A phenylalanine lay in the midst of this site, on a largely nonpolar, helical face of the target, a Tetracyclin repressor-like C-terminal domain-containing protein from Micromonospora sp. KC213. Every structure and effect described here was predicted, and none was measured.

Target sequence: MFVDVGEGGQPALSVLLRAAPTHGDATERLQGVFDRQFLPVFRAAYPDQPDIDQRAALVFSQTIGMAYCRYLLRLEPLASMDKNAVHQAIAGVIRHFLTEPIAGPASDSM

Starting binder sequence: MSEEELLEKLEELREKFKRQLLRYVKNVKDEDPGDNLVRAVIGYLVSIMSDSYIEEYRRILEEE

Modelled complex:
């Protein structure tokens, strides 16, 4: 556990998230983690789904976004919300991206 | 515990989280996973991010 990264979070994830906005190699490492380790799990689960890459990317972004805003930036009210309530809300979002229509022409309509 | 034992445990945990994540993602359309899905996602993310740092440490040691 890395106690000086704000506690209650994932220290390794927090370190990478702090570096990503200011260093191109941190962005490259996050891209590599997504491409080589995270995404393949989703492709294995749904090998014949043509938009699975986009769905996995949305899941990745929402999980990282929650961790970034809650643990690194400590934005309120998110930082003070009960951890289980946050997890339940994010689980619903993840389920939505895996099971419902996403990023279609209708969502881009004005 | 030794560094080798810690790394072995981390690898075991990563593989466990990977299998759990795969199982929950495969079944997400059939049942509401609740927070088990997000715990599997977070657990796997933490494990693969930790792997990235461990691999960098090993690379530095090999160059010494």
């Amino acid at each position: 556990m890395f106690v000086d990264v704000g506690e209650g979070g994932q220290p390794a994830l927090s370190v990478l998230l702090r570096a990503a906005p200011t260093h191109g190699d941190a962005t490259e490492r996050l891209q590599g983690v997504f491409d080589r380790q995270f995404l393949p799990v989703f492709r294995a689960a749904y090998p014949d789904q043509p938009d699975i890459d986009q769905r996995a990317a949305l899941v990745f972004s929402q999980t990282i976004g929650m961790a970034y805003c809650r643990y690194l930036l400590r934005l309120e009210p998110l930082a003070s919300m009960d951890k289980n309530a946050v997890h339940q809300a994010i689980a619903g979002v993840i389920r939505h991206f895996l099971t419902e229509p996403i990023a279609g022409p209708a969502s881009d309509s004005m | 515990m030794s560094e080798e034992e810690l790394l072995e445990k981390l690898e075991e945990l990563r593989e466990k989280f990977k299998r759990q994540l795969l199982r929950y993602v495969k079944n997400v359309k059939d049942e509401d996973p609740g927070d088990n899905l997000v715990r599997a996602v977070i657990g796997y993310l933490v494990s693969i991010m930790s792997d990235s740092y461990i691999e960098e440490y090993r690379r530095i040691l090999e160059e010494e």

The binder had 64 residues, with two helices joined by a loop. Its second helix crossed that phenylalanine, the target's Phe38, while its first helix and loop reached the target's Ala45, Tyr46 and Arg95. Each variant was built on the best design so far, called the reference, and compared with it.

Variant 1 changed Leu22 to Glu, Val41 to His and Ile48 to Thr. Leu22 had rested on the target's Val41, Ala44 and Ala45, the binder's Val41 on target Phe38, Val59 and Thr63, and Ile48 on target Val33, Gln37 and Phe38. Predicted affinity decreased sharply, and no reliable binding arrangement emerged. Putting polar groups on these nonpolar patches was probably costly, though no single substitution could be blamed.

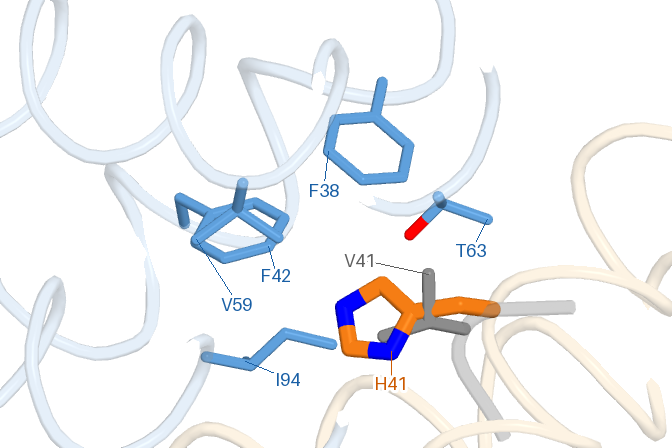
Binder Val41 to His near target Phe38, Val59 and Thr63, with the old side chain gray, the new one orange and target residues blue. Dashes in these pictures mark polar contacts in a single prediction; the text follows the consensus of the predictions, so the two can differ.

Variant 2 changed Arg14, which had no lasting contact with the target, to Lys. It outperformed the starting design in silico and became the reference. The lysine only grazed the target's Gln37, while the binder's Leu21 gained a contact with target Phe42. A subtle resettling of the first helix may have helped, but the lysine's own contact explained little.

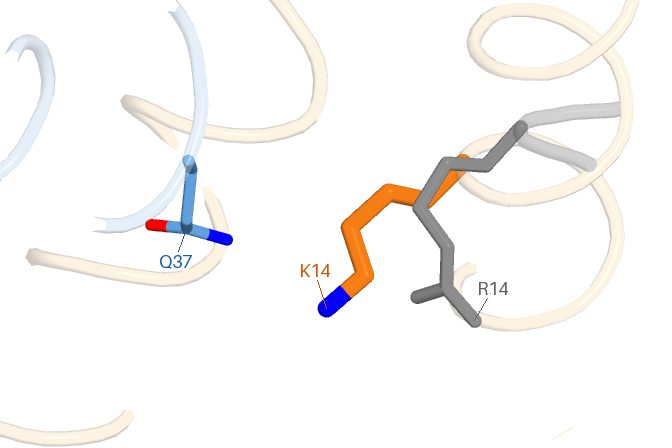
Binder Arg14 to Lys beside target Gln37.

In variant 3, Phe17, also without a steady target contact, went to Met. This design was predicted to bind more weakly. The methionine found no partner either, and the binder's Met49 and Tyr53 actually gained contacts with target Leu13 and Val15, respectively. The interface did not explain the loss; perhaps the ring supported the binder's own fold.

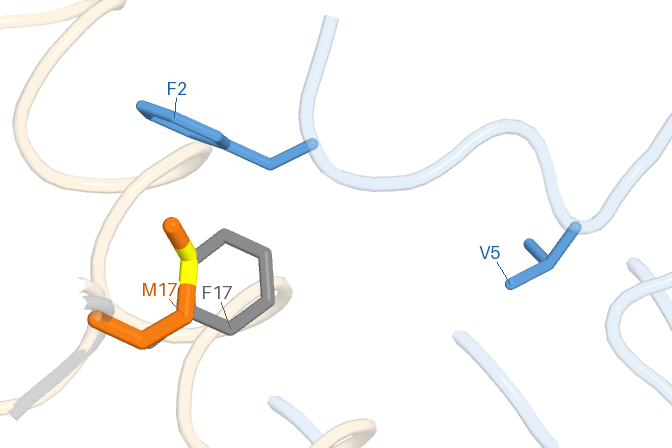
Binder Phe17 to Met, shown with target Phe2 and Val5.

Variant 4 combined Val41 to Leu, Ile48 to Met and Glu56 to Gln. The valine had touched the target's Phe38, Val59, Thr63 and Ile94, the isoleucine had covered target Val33, Gln37 and Phe38, and the glutamate had formed a salt bridge with target Arg29. It underperformed badly in silico. The binder shifted, with Leu41 losing Thr63, Met48 losing Phe38 and Gln56 leaving Arg29. Both nonpolar replacements stayed nonpolar, so altered shape, the missing charge or both could have been responsible.

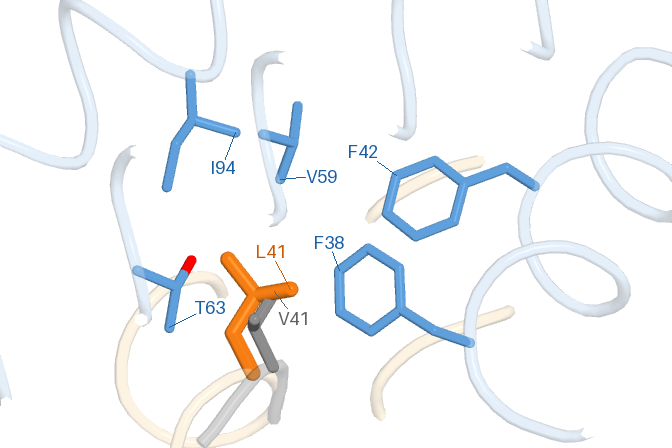
Binder Val41 to Leu among target Phe38, Phe42, Val59, Thr63 and Ile94.

Variant 5 changed Val28 to Gln in the loop, where the valine nestled against the target's Arg95, Leu98 and Thr99. This lone substitution was predicted to make the design bind far more weakly, and the complex could not be modelled with confidence. A compact nonpolar group probably suited the leucine and the carbon stretch of the arginine better than a longer side chain with an amide needing hydrogen bonds.

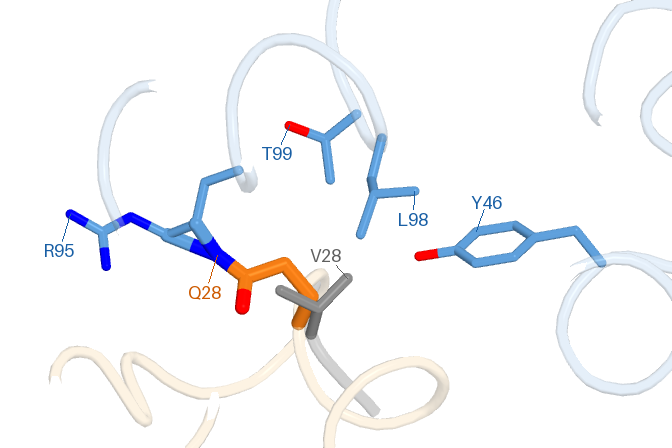
Binder Val28 to Gln near target Tyr46, Arg95, Leu98 and Thr99.

Variant 6 made the substitutions Glu31 to Pro, Pro33 to Asn and Ile42 to Met. The first two residues had no steady target contacts, and Ile42 only brushed the target's Thr63 and Met66. Predicted affinity increased, making this the reference. Met42 now packed against Met66, Pro31 lightly touched target Arg95, and Asn33 stayed free. The binder's Asp35 also gained a hydrogen bond to target His87, although the backbone hydrogen bond from binder Lys26 to target Tyr46 disappeared. Methionine's reach may have helped, as may moving the proline at the start of the second helix; the effects were not separated.

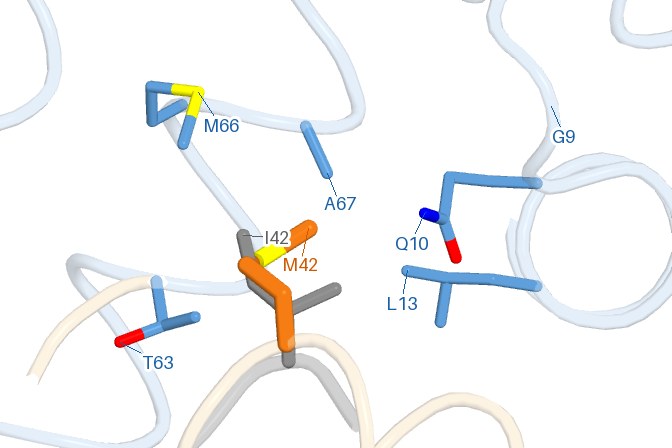
Binder Ile42 to Met near target Thr63, Met66 and Ala67.

Variant 7 took Leu37, which lay against the target's Ala91 and Ile94, to Tyr. Predicted affinity decreased steeply, with no trustworthy placement of the binder. The likely trouble was fitting a large, rigid ring with a polar tip into a space that had suited leucine.

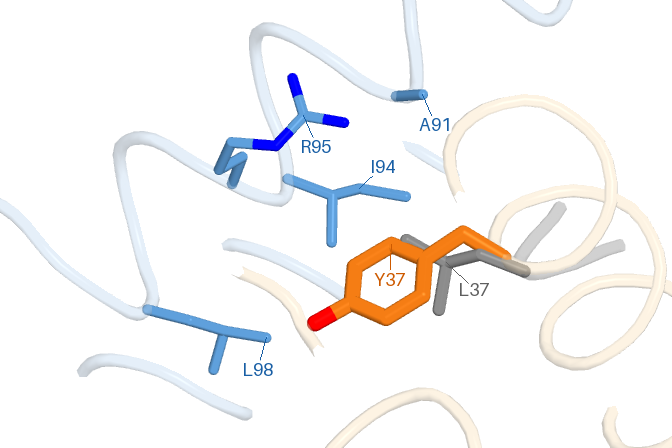
Binder Leu37 to Tyr near target Ala91, Ile94, Arg95 and Leu98.

Variant 8 changed Val46, in contact with the target's Gln10, to Ala. It performed about as well as the reference in silico and was not kept. Alanine made no steady contact, suggesting that the valine's contribution had been small.

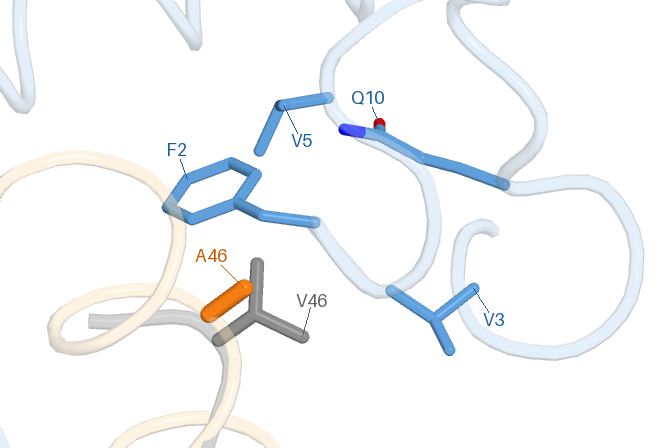
Binder Val46 to Ala, shown with target Phe2, Val3, Val5 and Gln10.

Variant 9 introduced Ser50 to Ala, Asp51 to Glu and Tyr53 to Glu. Ser50 had skimmed the target's Ala12, Asp51 had just reached target Gln37, and Tyr53 had leaned on target Val15. The design was predicted to bind more tightly and became the reference. Glu51 hydrogen-bonded to Gln37 and Glu53 formed a salt bridge with target Arg29, while Ala50 still only skimmed Ala12. The binder's Met49 also traded target Val33 for Phe60 and Ile64. Glutamate's length and charge plausibly suited this polar rim, though the credit belonged to the set.

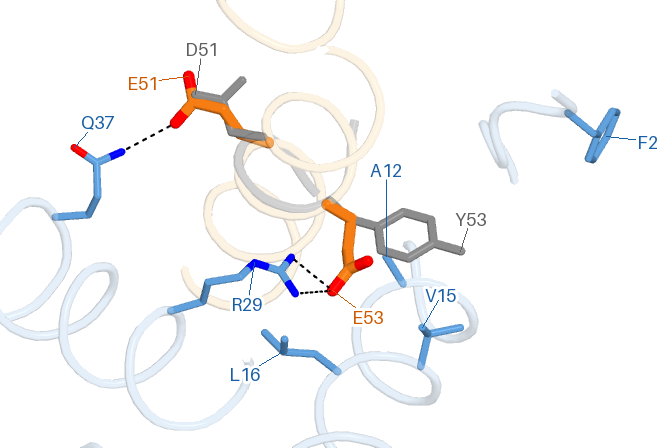
Binder Tyr53 to Glu and Asp51 to Glu, shown with target Val15, Arg29 and Gln37.

In variant 10, Met49 went to Phe. The methionine had sat among the target's Leu13, Leu16, Leu30, Phe60 and Ile64. Predicted affinity was essentially unchanged, so the reference stood. The ring kept all those partners and added target Val33. This pocket apparently had room for either large nonpolar side chain, and the extra contact brought no clear benefit.

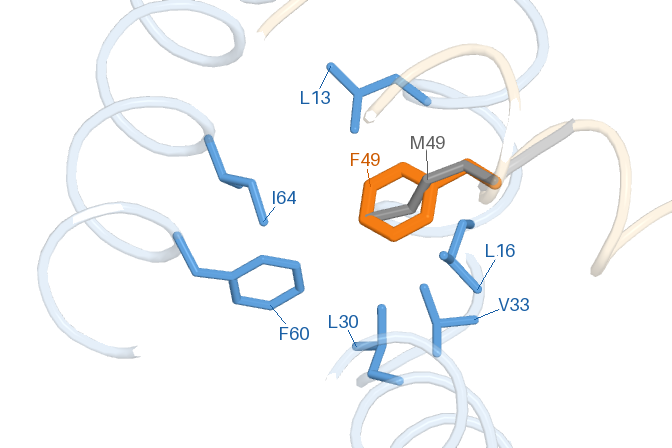
Binder Met49 to Phe among target Leu13, Leu16, Leu30, Val33, Phe60 and Ile64.

Variant 11 changed the loop's Lys29, which touched the target's Thr99, to Glu. The two designs performed similarly in silico, and the lysine stayed. Glu29 touched Thr99 and target Arg95 but formed no salt bridge, which may be why reversing the charge mattered little.

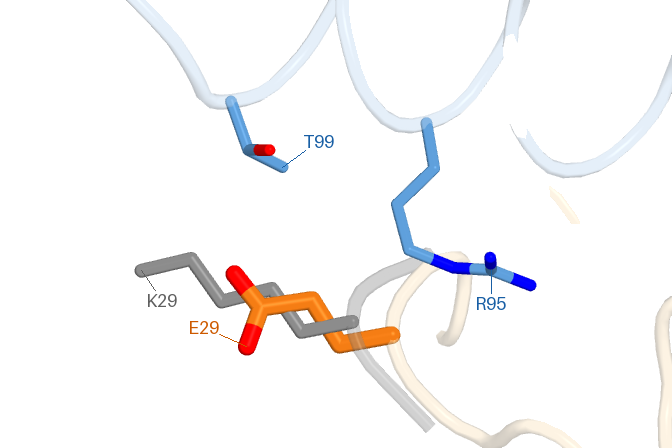
Binder Lys29 to Glu beside target Arg95 and Thr99.

Variant 12 changed Leu22 to His where it lay across the target's Val41, Ala44 and Ala45. It was predicted to bind about as tightly and was not adopted. Histidine kept both alanines and lost the valine. This patch seemed to tolerate a polar ring, although that did not establish whether it would accept the glutamate of variant 1.

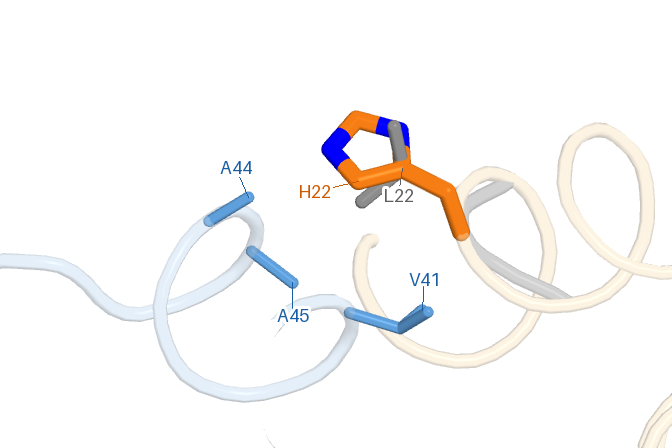
Binder Leu22 to His near target Val41, Ala44 and Ala45.

Variant 13 combined Asp35 to Asn, Tyr44 to Asn and Leu45 to Phe. Asp35 had hydrogen-bonded to the target's His87, and Leu45 had touched target Phe60, Thr63 and Ile64. Tyr44 had covered target Gln37, Phe38 and Val41 while hydrogen-bonding to the Gln37 backbone. The variant underperformed by a wide margin in silico. Asn35 kept its hydrogen bond, but Asn44 lost the backbone bond and only brushed Gln37 and Phe38. Phe45 exchanged Thr63 for target Leu13 and Leu30, and the binder's Met42 and Ile48 lost target Met66 and Phe38, respectively. Removing one ring and adding another next door probably disturbed the central packing.

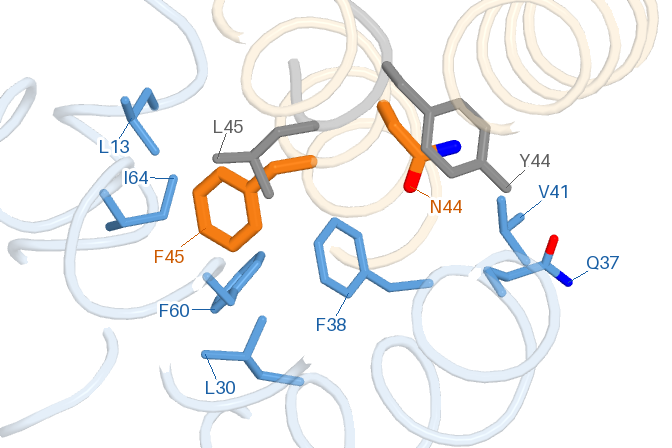
Binder Leu45 to Phe and Tyr44 to Asn, shown with target Gln37, Phe38, Val41, Phe60 and Ile64.

Variant 14 changed Tyr44 to His, Ser52 to Glu and Glu56 to Tyr. Tyr44 had the contacts just described, Ser52 hydrogen-bonded to the target's Arg29, and Glu56 rested against that arginine. Predicted affinity decreased. His44 preserved the backbone hydrogen bond but lost the tyrosine's packing. Glu52 gained a salt bridge to Arg29 and touched target Val33, while Tyr56 stayed against Arg29. Together with variant 13, this suggested that the tyrosine's broad ring mattered, though neither variant isolated it.

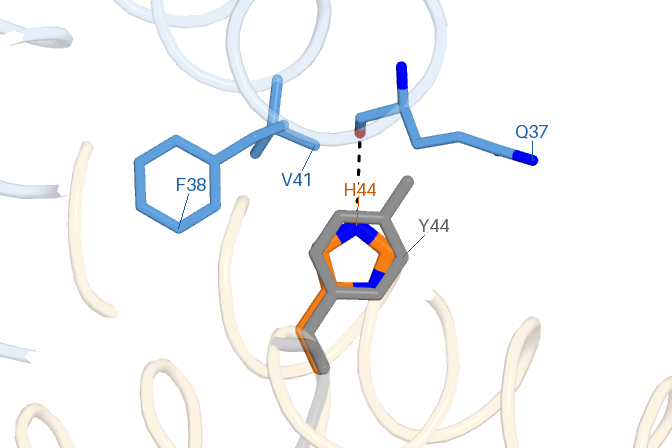
Binder Tyr44 to His near target Gln37, Phe38 and Val41.

Variant 15 took Tyr57, which had no steady target partner, to Val. In silico it was about level with the reference, which was retained. Valine likewise made no lasting contact, as expected for a position outside the interface.

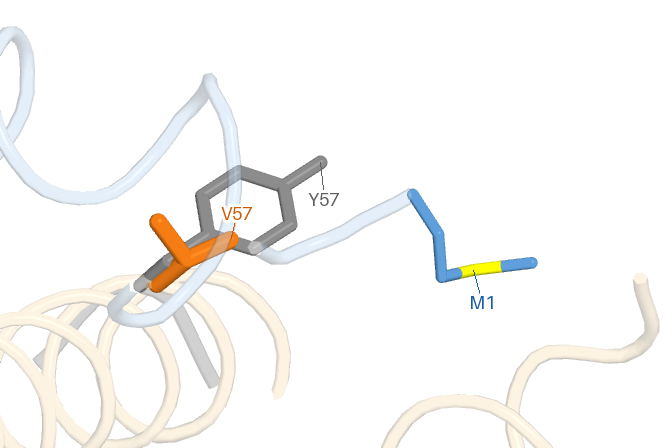
Binder Tyr57 to Val, shown with target Met1.

Variant 16 made the substitutions Lys26 to Val, Ile48 to Met and Glu56 to Gln. Lys26 had touched the target's Ala45, Ile48 target Val33, Gln37 and Phe38, and Glu56 target Arg29. It was predicted to bind more weakly. Each replacement kept those partners, so the contacts offered little explanation. Met48 and Gln56 had also appeared in variant 4, raising the possibility that isoleucine's branched shape or glutamate's charge was useful.

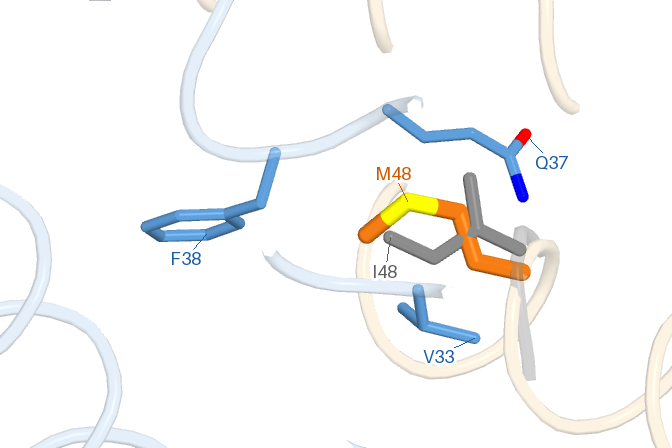
Binder Ile48 to Met near target Val33, Gln37 and Phe38.

Variant 17 changed Ala50, in faint contact with the target's Ala12, to Leu. Predicted affinity held roughly steady, and the alanine was kept. Leucine merely grazed target Leu16, so the added bulk apparently found nothing to fill. The binder's Met49 lost target Phe60 and Ile64, as it had in the similarly neutral variants 11 and 15, suggesting those contacts were not decisive.

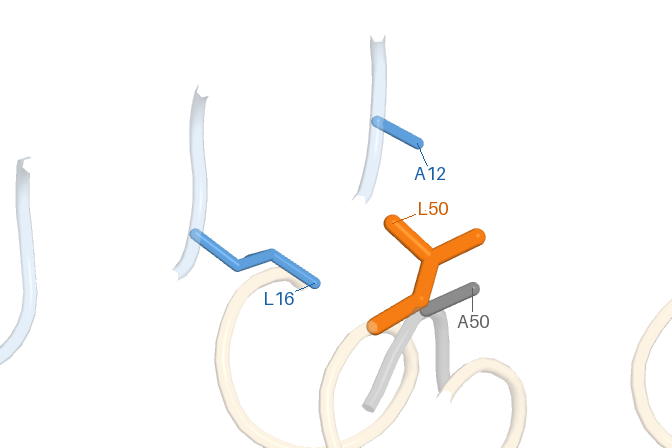
Binder Ala50 to Leu near target Ala12 and Leu16.

The best design overall was variant 9, which had a confidently modelled interface and far outperformed the starting binder in silico. It carried Arg14 to Lys, Glu31 to Pro, Pro33 to Asn, Ile42 to Met, Ser50 to Ala, Asp51 to Glu and Tyr53 to Glu.

Final binder sequence: MSEEELLEKLEELKEKFKRQLLRYVKNVKDPDNGDNLVRAVMGYLVSIMAESEIEEYRRILEEE

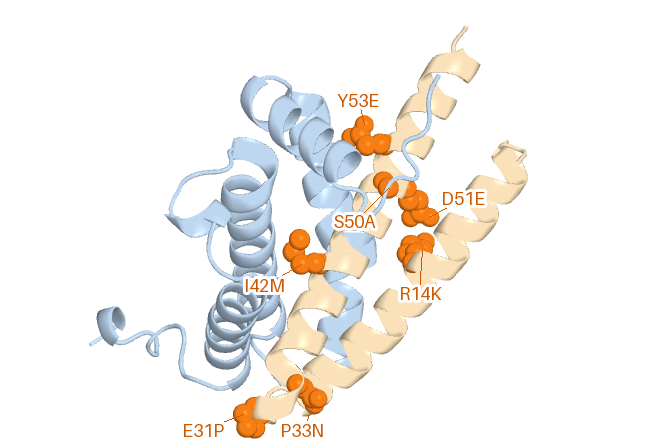
The whole final complex, with the target pale blue, the binder pale orange and side chains that differ from the start as orange spheres.

For this target, the predictions favored a closely fitted nonpolar core with a polar rim. The clearest preferences were for the binder's compact Val28 against target Arg95 and Leu98, and its aliphatic Leu37 against target Ala91 and Ile94. Evidence from combined substitutions supported keeping binder Val41, Tyr44 and Ile48 around target Phe38, Leu45 against target Phe60, and the long Met42 near target Met66. Binder position 49 accepted either Met or Phe in the pocket lined by target Leu13, Leu16 and Leu30. At the rim, the favored design offered Glu51 to target Gln37 and Glu53 to target Arg29.

Binder positions 22, 29, 46, 50 and 57 tolerated the single substitutions tried, without gain. The predictions argued against a longer polar side chain at binder position 28, a bulky ring at 37, reshaping or shrinking the residues around target Phe38, and assuming that a residue such as binder Phe17 was expendable because it made no target contact.